Nanobody variants against a DUF167 domain-containing protein

The target was a DUF167 domain-containing protein from Spirochaetia: MRSLRVTVKPNCKTVGIEKPDPDHWIVKVREPATEGKANRAVILAVARELEVPPSSVTIHRGEKGKEKQLRII

The starting nanobody, numbered sequentially and not by an antibody scheme, was: EVQLVESGGGVVQPGGSLRLSCAASGFTVSSNSMYWYRQAAGIERELIASIYRSGSTSYVDSVKGRFTISRDNSENTMYLQMNSLRAEDTGLYYCAALVRSSLGLDAYWGQGTLVTVSS

Predicted starting complex, target first:
Amino acid sequence: MRSLRVTVKPNCKTVGIEKPDPDHWIVKVREPATEGKANRAVILAVARELEVPPSSVTIHRGEKGKEKQLRII
Amino acid sequence: EVQLVESGGGVVQPGGSLRLSCAASGFTVSSNSMYWYRQAAGIERELIASIYRSGSTSYVDSVKGRFTISRDNSENTMYLQMNSLRAEDTGLYYCAALVRSSLGLDAYWGQGTLVTVSS
Repeated sequence: MRSLRVTVKPNCKTVGIEKPDPDHWIVKVREPATEGKANRAVILAVARELEVPPSSVTIHRGEKGKEKQLRII
Repeated sequence: EVQLVESGGGVVQPGGSLRLSCAASGFTVSSNSMYWYRQAAGIERELIASIYRSGSTSYVDSVKGRFTISRDNSENTMYLQMNSLRAEDTGLYYCAALVRSSLGLDAYWGQGTLVTVSS
């Protein structure tokens, strides 16, 4: 099963999504990388961008790192 | 099999217009996010325009107001209308799609079409 690769940039002053490839996104969030705050922000940003419910987006790999694989159901 | 085939590139003078086409097969253009990227010599490929499943669009600042992304569901084709072309728009233009299936998401690329803007 293919998934979306995400590089997270936490603590950003400006939020947004850059897409160097259609399946590799750089997601800038305001939240810090600690306590899962950045992970939640990434899920919400990706769900909004894909126009799917947040419940469709899960972190499959890399939950603790800045390089993540997200699964979209 | 998913395929994306770009066409419509060519040589045009500054201020001119071109319309690029991206004919899709193996998926429905209206059901997936689709993109135009471009690559100038010596520069990394950059996203320039997106069309989402809903039909909403977005653009990088350098092309806003000059380029329009659209799609025609009956022809299963995405377009990029490029107006007021400038020398810095010269490059290889790729269409791309993020195709959703029951198994997840997969990315596909066309082979590119060359746009040259020169006086």

All structures and outcomes here were computed, not measured in an assay.

The first mutant had isoleucine in place of Leu98, in the binder's CDR3, and its predicted binding was worse than that of the starting design. Leu98 had rested against the target's Pro22 and Asp23, whereas the mutant could not be placed reliably. Isoleucine branches closer to the backbone, which may have spoiled the fit. The starting design remained the template, the best design so far and the basis for the next edit.

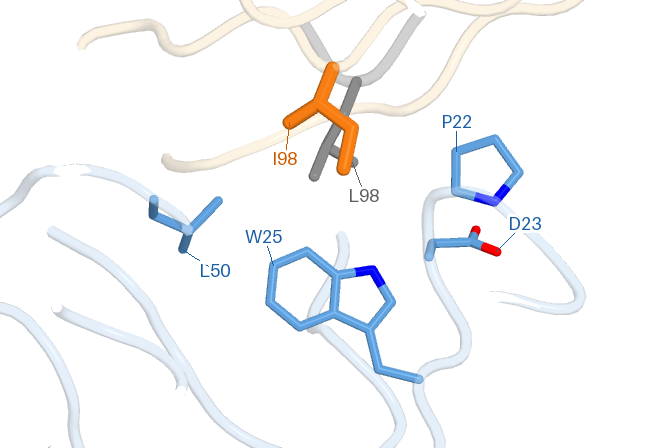
Isoleucine (orange) in place of the binder's Leu98 (gray), with target residues Pro22, Asp23, Trp25 and Leu50 in blue. Dashes in these pictures mark polar contacts in a single prediction; only those that persist from model to model count as bonds in the text.

Glutamine in place of Tyr35, in CDR1, brought a large loss in predicted complex formation. The tyrosine had lain against the target's Lys19 and Pro22, and no dependable binding arrangement emerged without it. A flexible amide was probably a poor substitute for a broad ring beside proline.

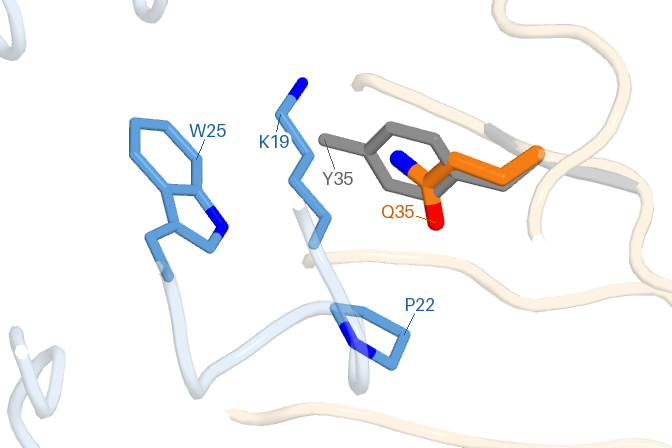
Glutamine in place of Tyr35, laid onto the template's pose, with target Lys19, Pro22 and Trp25.

With isoleucine in place of Leu105, in CDR3, the modelled affinity was higher than the template's. Leucine had contacted the target's Leu50 and Ile72; isoleucine kept both and also reached Ser3. Its different branching seemed to suit this largely hydrophobic patch, and the mutant became the template.

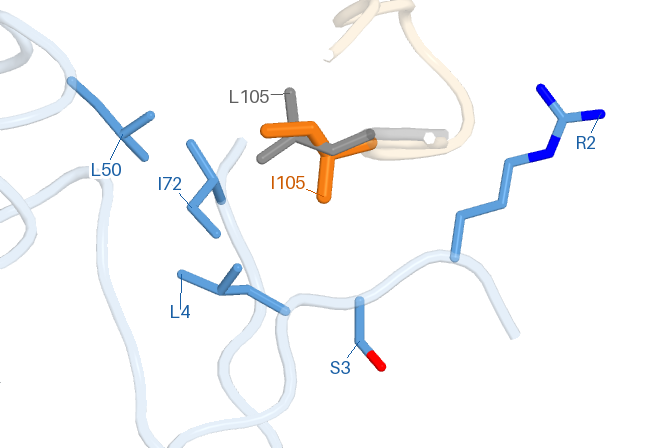
Isoleucine in place of Leu105, with target Arg2, Ser3, Leu4, Leu50 and Ile72.

The mutant with valine in place of Ala107, in CDR3, came out far behind the template in predicted affinity. Valine still met the target's Pro22 and Asp23, but other contacts went: binder Leu98 with target Asp23, binder Ile105 with target Ser3, and the hydrogen bond from binder Arg53 to the backbone of target Leu50. The extra bulk may have wedged the surfaces apart.

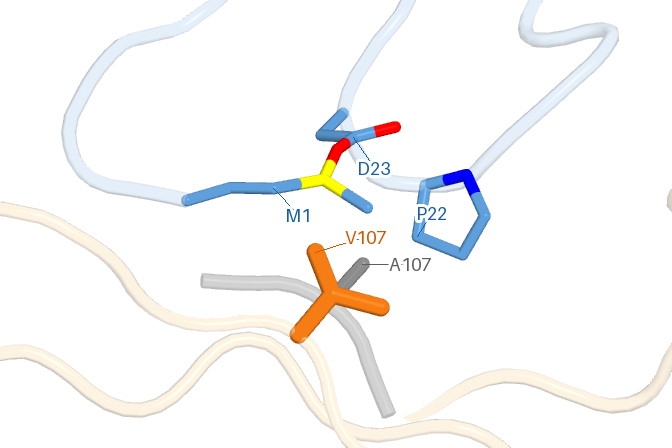
Valine in place of Ala107, with target Met1, Pro22 and Asp23.

Glutamine in place of Gly104, in CDR3, appeared highly detrimental to predicted binding. Glycine had only grazed the target's Arg2 and Ile72, and glutamine merely brushed Met1 and Arg2, while the binder's Arg53 lost its hydrogen bond to the backbone of target Leu50. Such light contacts hardly explained the drop; perhaps the loop needed backbone angles that glycine adopts most easily.

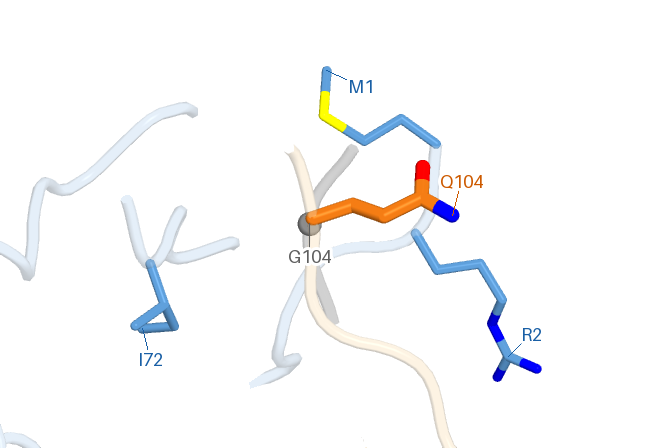
Glutamine in place of Gly104, with target Met1, Arg2 and Ile72.

Computed binding with valine in place of Arg100, in CDR3, was on par with that of the template. Valine kept arginine's contact with the target's Ile72 but gave up its hydrogen bond to the backbone of Ile73. Elsewhere, binder Leu98 gained contact with target Pro22, while binder Ile105 slipped off target Leu50. The hydrogen bond seemed dispensable, but the edit was not carried forward.

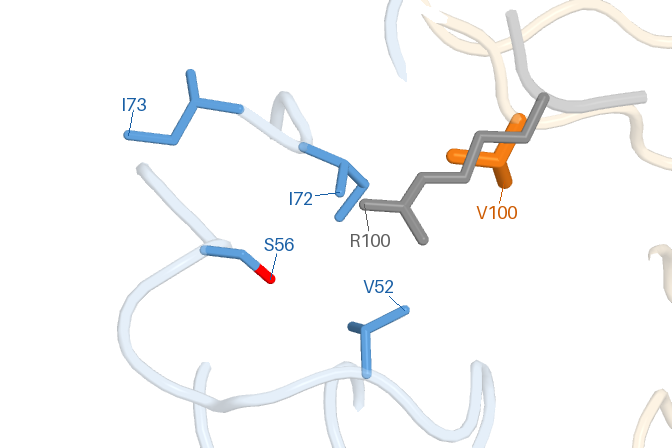
Valine in place of Arg100, with target Val52, Ser56, Ile72 and Ile73.

Asparagine in place of Ser54, in CDR2, led to a large loss in modelled complex formation. Serine had hydrogen-bonded to the target's Glu51 through both its backbone and its hydroxyl, and the mutant had no well-defined position on the target. Asparagine can also donate hydrogen bonds, but its longer reach probably did not match the carboxylate.

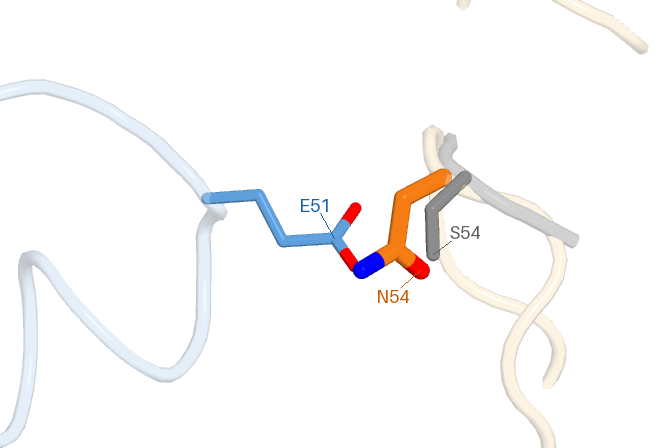
Asparagine in place of Ser54, laid onto the template's pose, with target Glu51.

With histidine in place of the same Ser54, the expected affinity was far lower than the template's. The predicted complex was again too uncertain to show what replaced the bonds to target Glu51. The two results suggested that polarity alone was not enough here, and that serine's small size mattered.

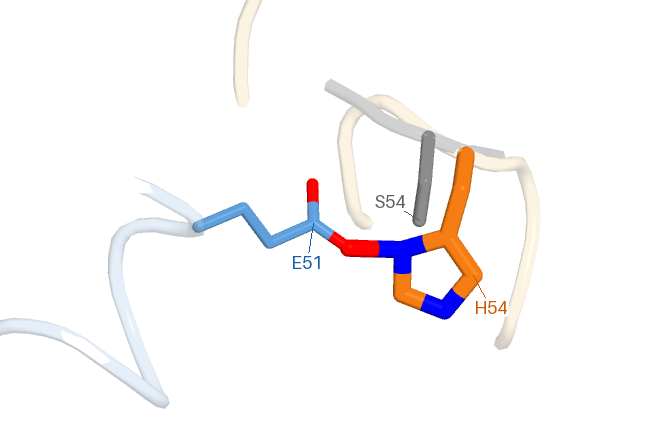
Histidine in place of Ser54, with target Glu51.

Set against the template, the mutant with tryptophan in place of Leu103, in CDR3, came out far behind in computed affinity. Leucine had only skimmed the target's Arg2, and the mutant gave no trustworthy complex, so the contacts left the result unexplained. The bulky indole might have disturbed the loop.

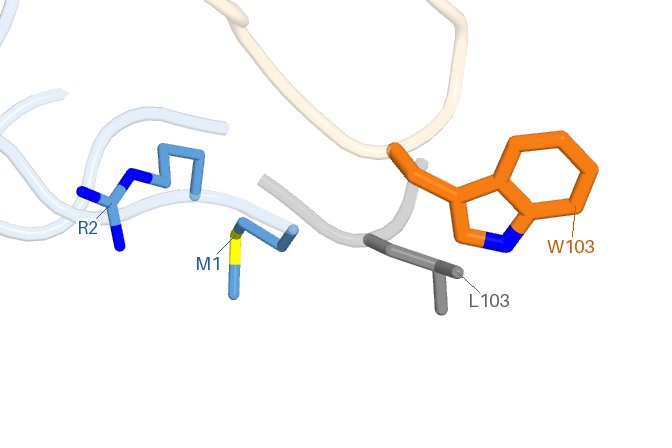
Tryptophan in place of Leu103, with target Met1 and Arg2.

Glutamate in place of the binder's Ile105 appeared very harmful to modelled binding. Isoleucine had nestled against the target's Ser3, Leu50 and Ile72, whereas the mutant's placement was uncertain. Burying a carboxylate among hydrocarbon side chains is costly, which would explain why both leucine and isoleucine served better here.

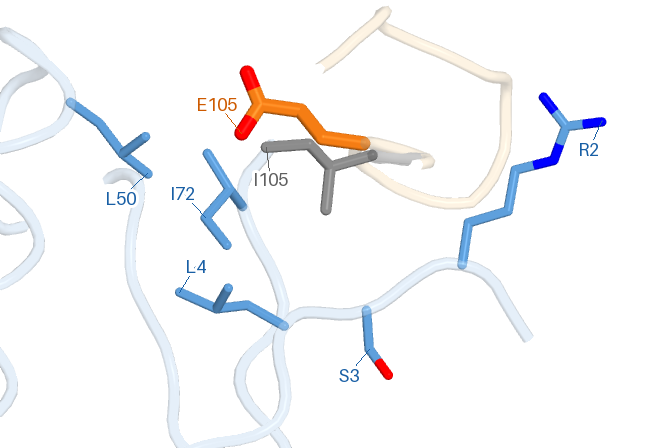
Glutamate in place of Ile105, laid onto the template's pose, with target Arg2, Ser3, Leu4, Leu50 and Ile72.

Predicted binding with glycine in place of Ser50, in the binder's CDR2, was far worse than that of the template. The serine had made no consistent contact with the target, yet the mutant could not be positioned with confidence. The cause may have been indirect, since glycine can loosen a strand that supports binding residues.

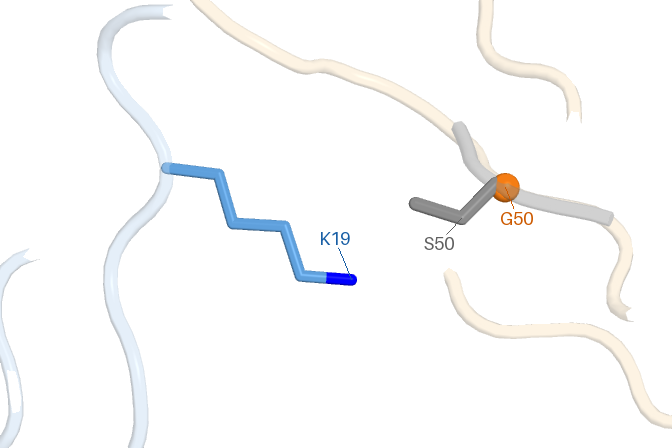
Glycine in place of the binder's Ser50, with target Lys19.

Leucine in place of Arg100, in CDR3, produced a gain in predicted complex formation. Arginine had leaned on the target's Ile72 and hydrogen-bonded to the backbone of Ile73, whereas leucine made only glancing contact with Val52 and Ile72. The contacts did not account for the gain, and neither did removal of the charge alone, because valine had made no difference. Leucine's length or backbone preference may have suited the loop. This mutant became the template, now carrying Ile105 and Leu100.

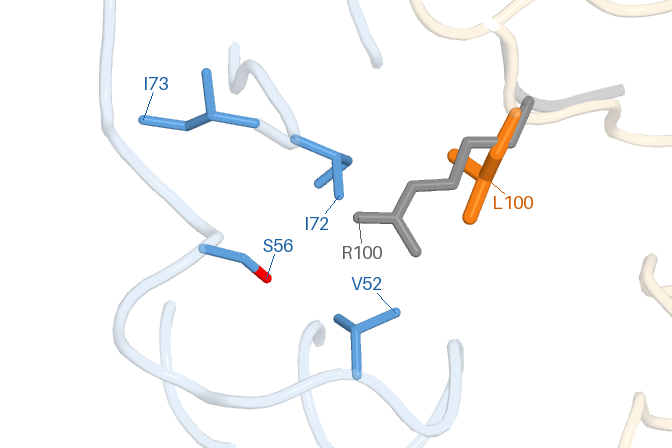
Leucine in place of Arg100, with target Val52, Ser56, Ile72 and Ile73.

With histidine in place of the binder's Tyr35, the computed affinity was much lower than the template's. In this template the tyrosine hydrogen-bonded to the target's Lys19 and lay against both Lys19 and Pro22. Histidine scarcely reached either, and a new hydrogen bond from binder Tyr52 to target Lys19 did not compensate. As with glutamine, a smaller, more polar side chain seemed unable to fill the space.

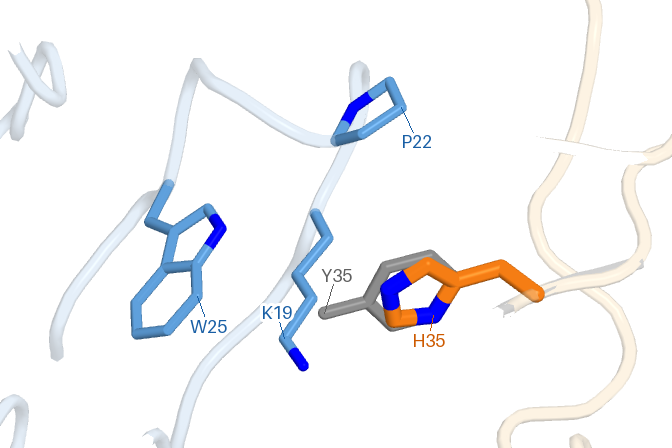
Histidine in place of Tyr35, with target Lys19, Pro22 and Trp25.

The mutant with phenylalanine in place of Ser33, in CDR1, came out ahead of the template in predicted affinity. Serine had had no regular partner on the target, but the ring settled against Leu50, and binder Tyr52 gained contact with target Glu51. In exchange, binder Tyr35 lost its hydrogen bond and packing with target Lys19, and binder Arg53 its bond to the backbone of target Leu50. The new hydrophobic contact apparently outweighed these losses, and Phe33 joined the template.

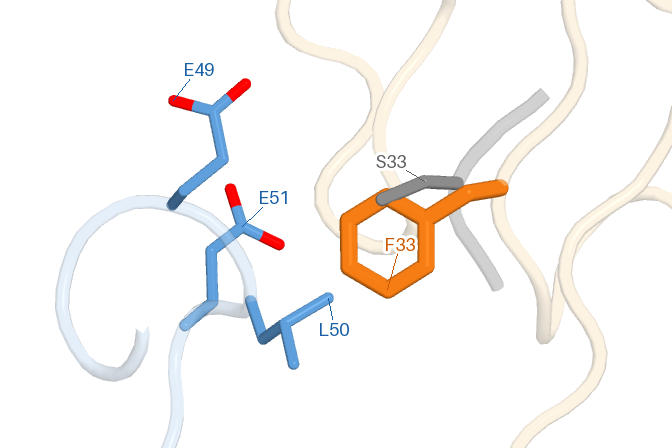
Phenylalanine in place of Ser33, with target Glu49, Leu50 and Glu51.

Tyrosine in place of that new Phe33 appeared detrimental to predicted binding. The ring still sat on the target's Leu50, and the hydroxyl added a hydrogen bond to that residue's backbone. The extra bond possibly failed to repay the cost of stripping water from the hydroxyl. Phenylalanine stayed.

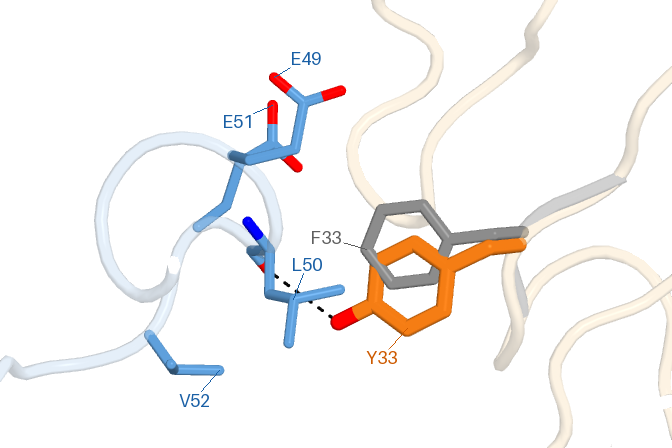
Tyrosine in place of Phe33, with target Glu49, Leu50, Glu51 and Val52.

Modelled binding with aspartate in place of Ser102, in CDR3, was on par with that of the template. Serine had brushed the target's Met1, and aspartate made no lasting contact. The side chain probably faced solvent, where a charge costs little. The template kept its serine.

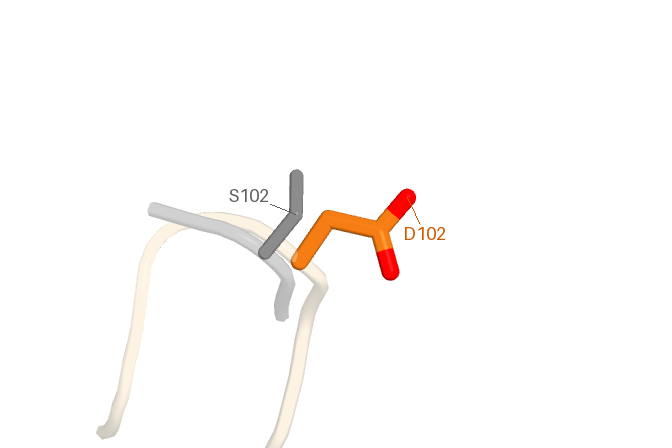
Aspartate in place of Ser102, with no target residue close enough to be drawn.

Aspartate in place of the binder's Leu98 meant a large loss in computed complex formation. Leucine had covered the target's Pro22 and Asp23, and the mutant found no clear way to sit on the target. The edit removed hydrophobic surface and probably set one negative charge beside another, which would explain why it did more harm than isoleucine had.

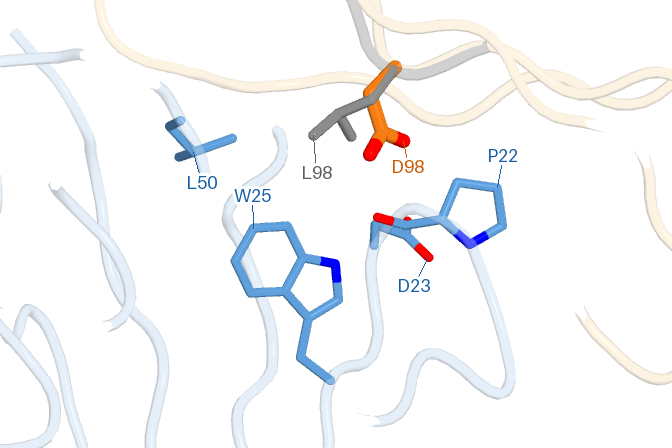
Aspartate in place of Leu98, laid onto the template's pose, with target Pro22, Asp23, Trp25 and Leu50.

With leucine in place of Arg53, in CDR2, the expected affinity was lower than the template's. Arginine had by then only lightly touched the target's Glu51 and Val52. Leucine made a backbone hydrogen bond to Glu51, and binder Tyr35 regained its hydrogen bond to target Lys19, so the contacts did not explain the decline. Arginine may have offered longer-range attraction to the target's Glu49 and Glu51.

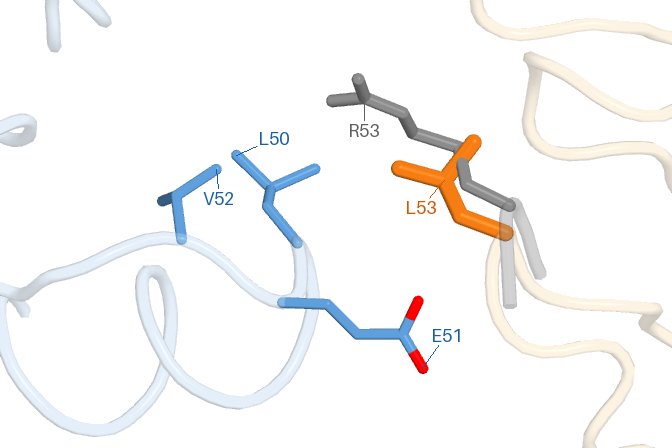
Leucine in place of Arg53, with target Leu50, Glu51 and Val52.

The mutant with aspartate in place of the binder's Ala107 came out far behind the template in modelled affinity. Alanine had fitted against the target's Pro22 and Asp23, but the mutant took a different pose, with the aspartate against the target's Leu44 and Pro54. As with valine, the original site probably lacked room, and repulsion from target Asp23 may have added to the strain.

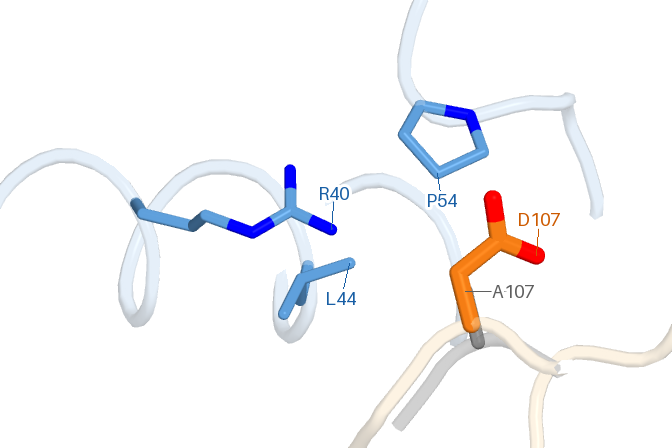
Aspartate in place of Ala107, with the old binder laid onto the new pose and target Arg40, Leu44 and Pro54 drawn.

The best design overall carried phenylalanine in place of Ser33, leucine in place of Arg100 and isoleucine in place of Leu105. Its predicted binding was far better than that of the starting design, and its interface was modelled with confidence. Its sequence was: EVQLVESGGGVVQPGGSLRLSCAASGFTVSSNFMYWYRQAAGIERELIASIYRSGSTSYVDSVKGRFTISRDNSENTMYLQMNSLRAEDTGLYYCAALVLSSLGIDAYWGQGTLVTVSS

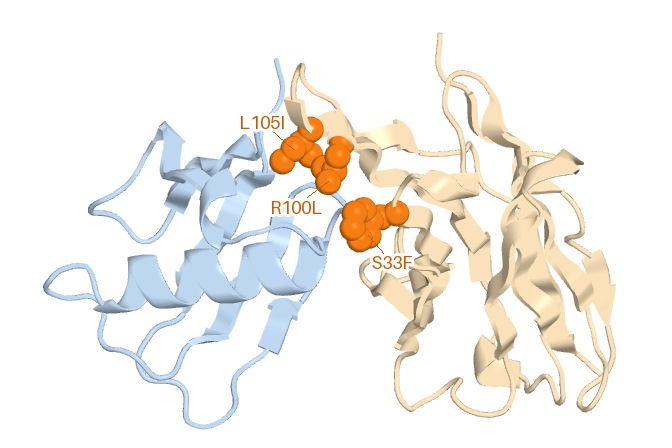
The whole final complex, with the target in pale blue, the binder in pale orange and the side chains that differ from the start as orange spheres.

Taken together, the predictions favored a binder that closely enclosed the target's loop from Lys19 to Asp23. In the best design, binder Tyr35, Tyr37, Leu98, Ala107 and Trp109 gathered around target Pro22. Among the side chains compared, the preferences were a large aromatic ring at binder position 35, leucine at 98 and the small alanine at 107. Framework residues contributed too, though these contacts were never tested by edits: binder Tyr37 hydrogen-bonded to the backbone of target Lys19, binder Leu47 lay against that lysine, and binder Arg45 formed a salt bridge with target Asp21.

Around the target's Glu49, Leu50 and Glu51, the predictions favored a nonpolar ring at binder position 33, the small hydrogen-bonding serine at 54 and arginine over leucine at 53, with binder Tyr52 bonded to target Glu49. In CDR3 they favored leucine at 100 and isoleucine at 105. In the final complex that isoleucine met the target's Ser3, Leu4 and Ile72 and paired backbone to backbone with target Arg2, which binder Asp106 also contacted.

The predictions disfavored acidic side chains at binder positions 98, 105 and 107, added bulk at 54, 103, 104 and 107, smaller polar residues at 35, and glycine at 50. An added hydrogen bond did not guarantee better predicted binding, and each gain came from a hydrophobic side chain whose particular shape seemed to suit its position.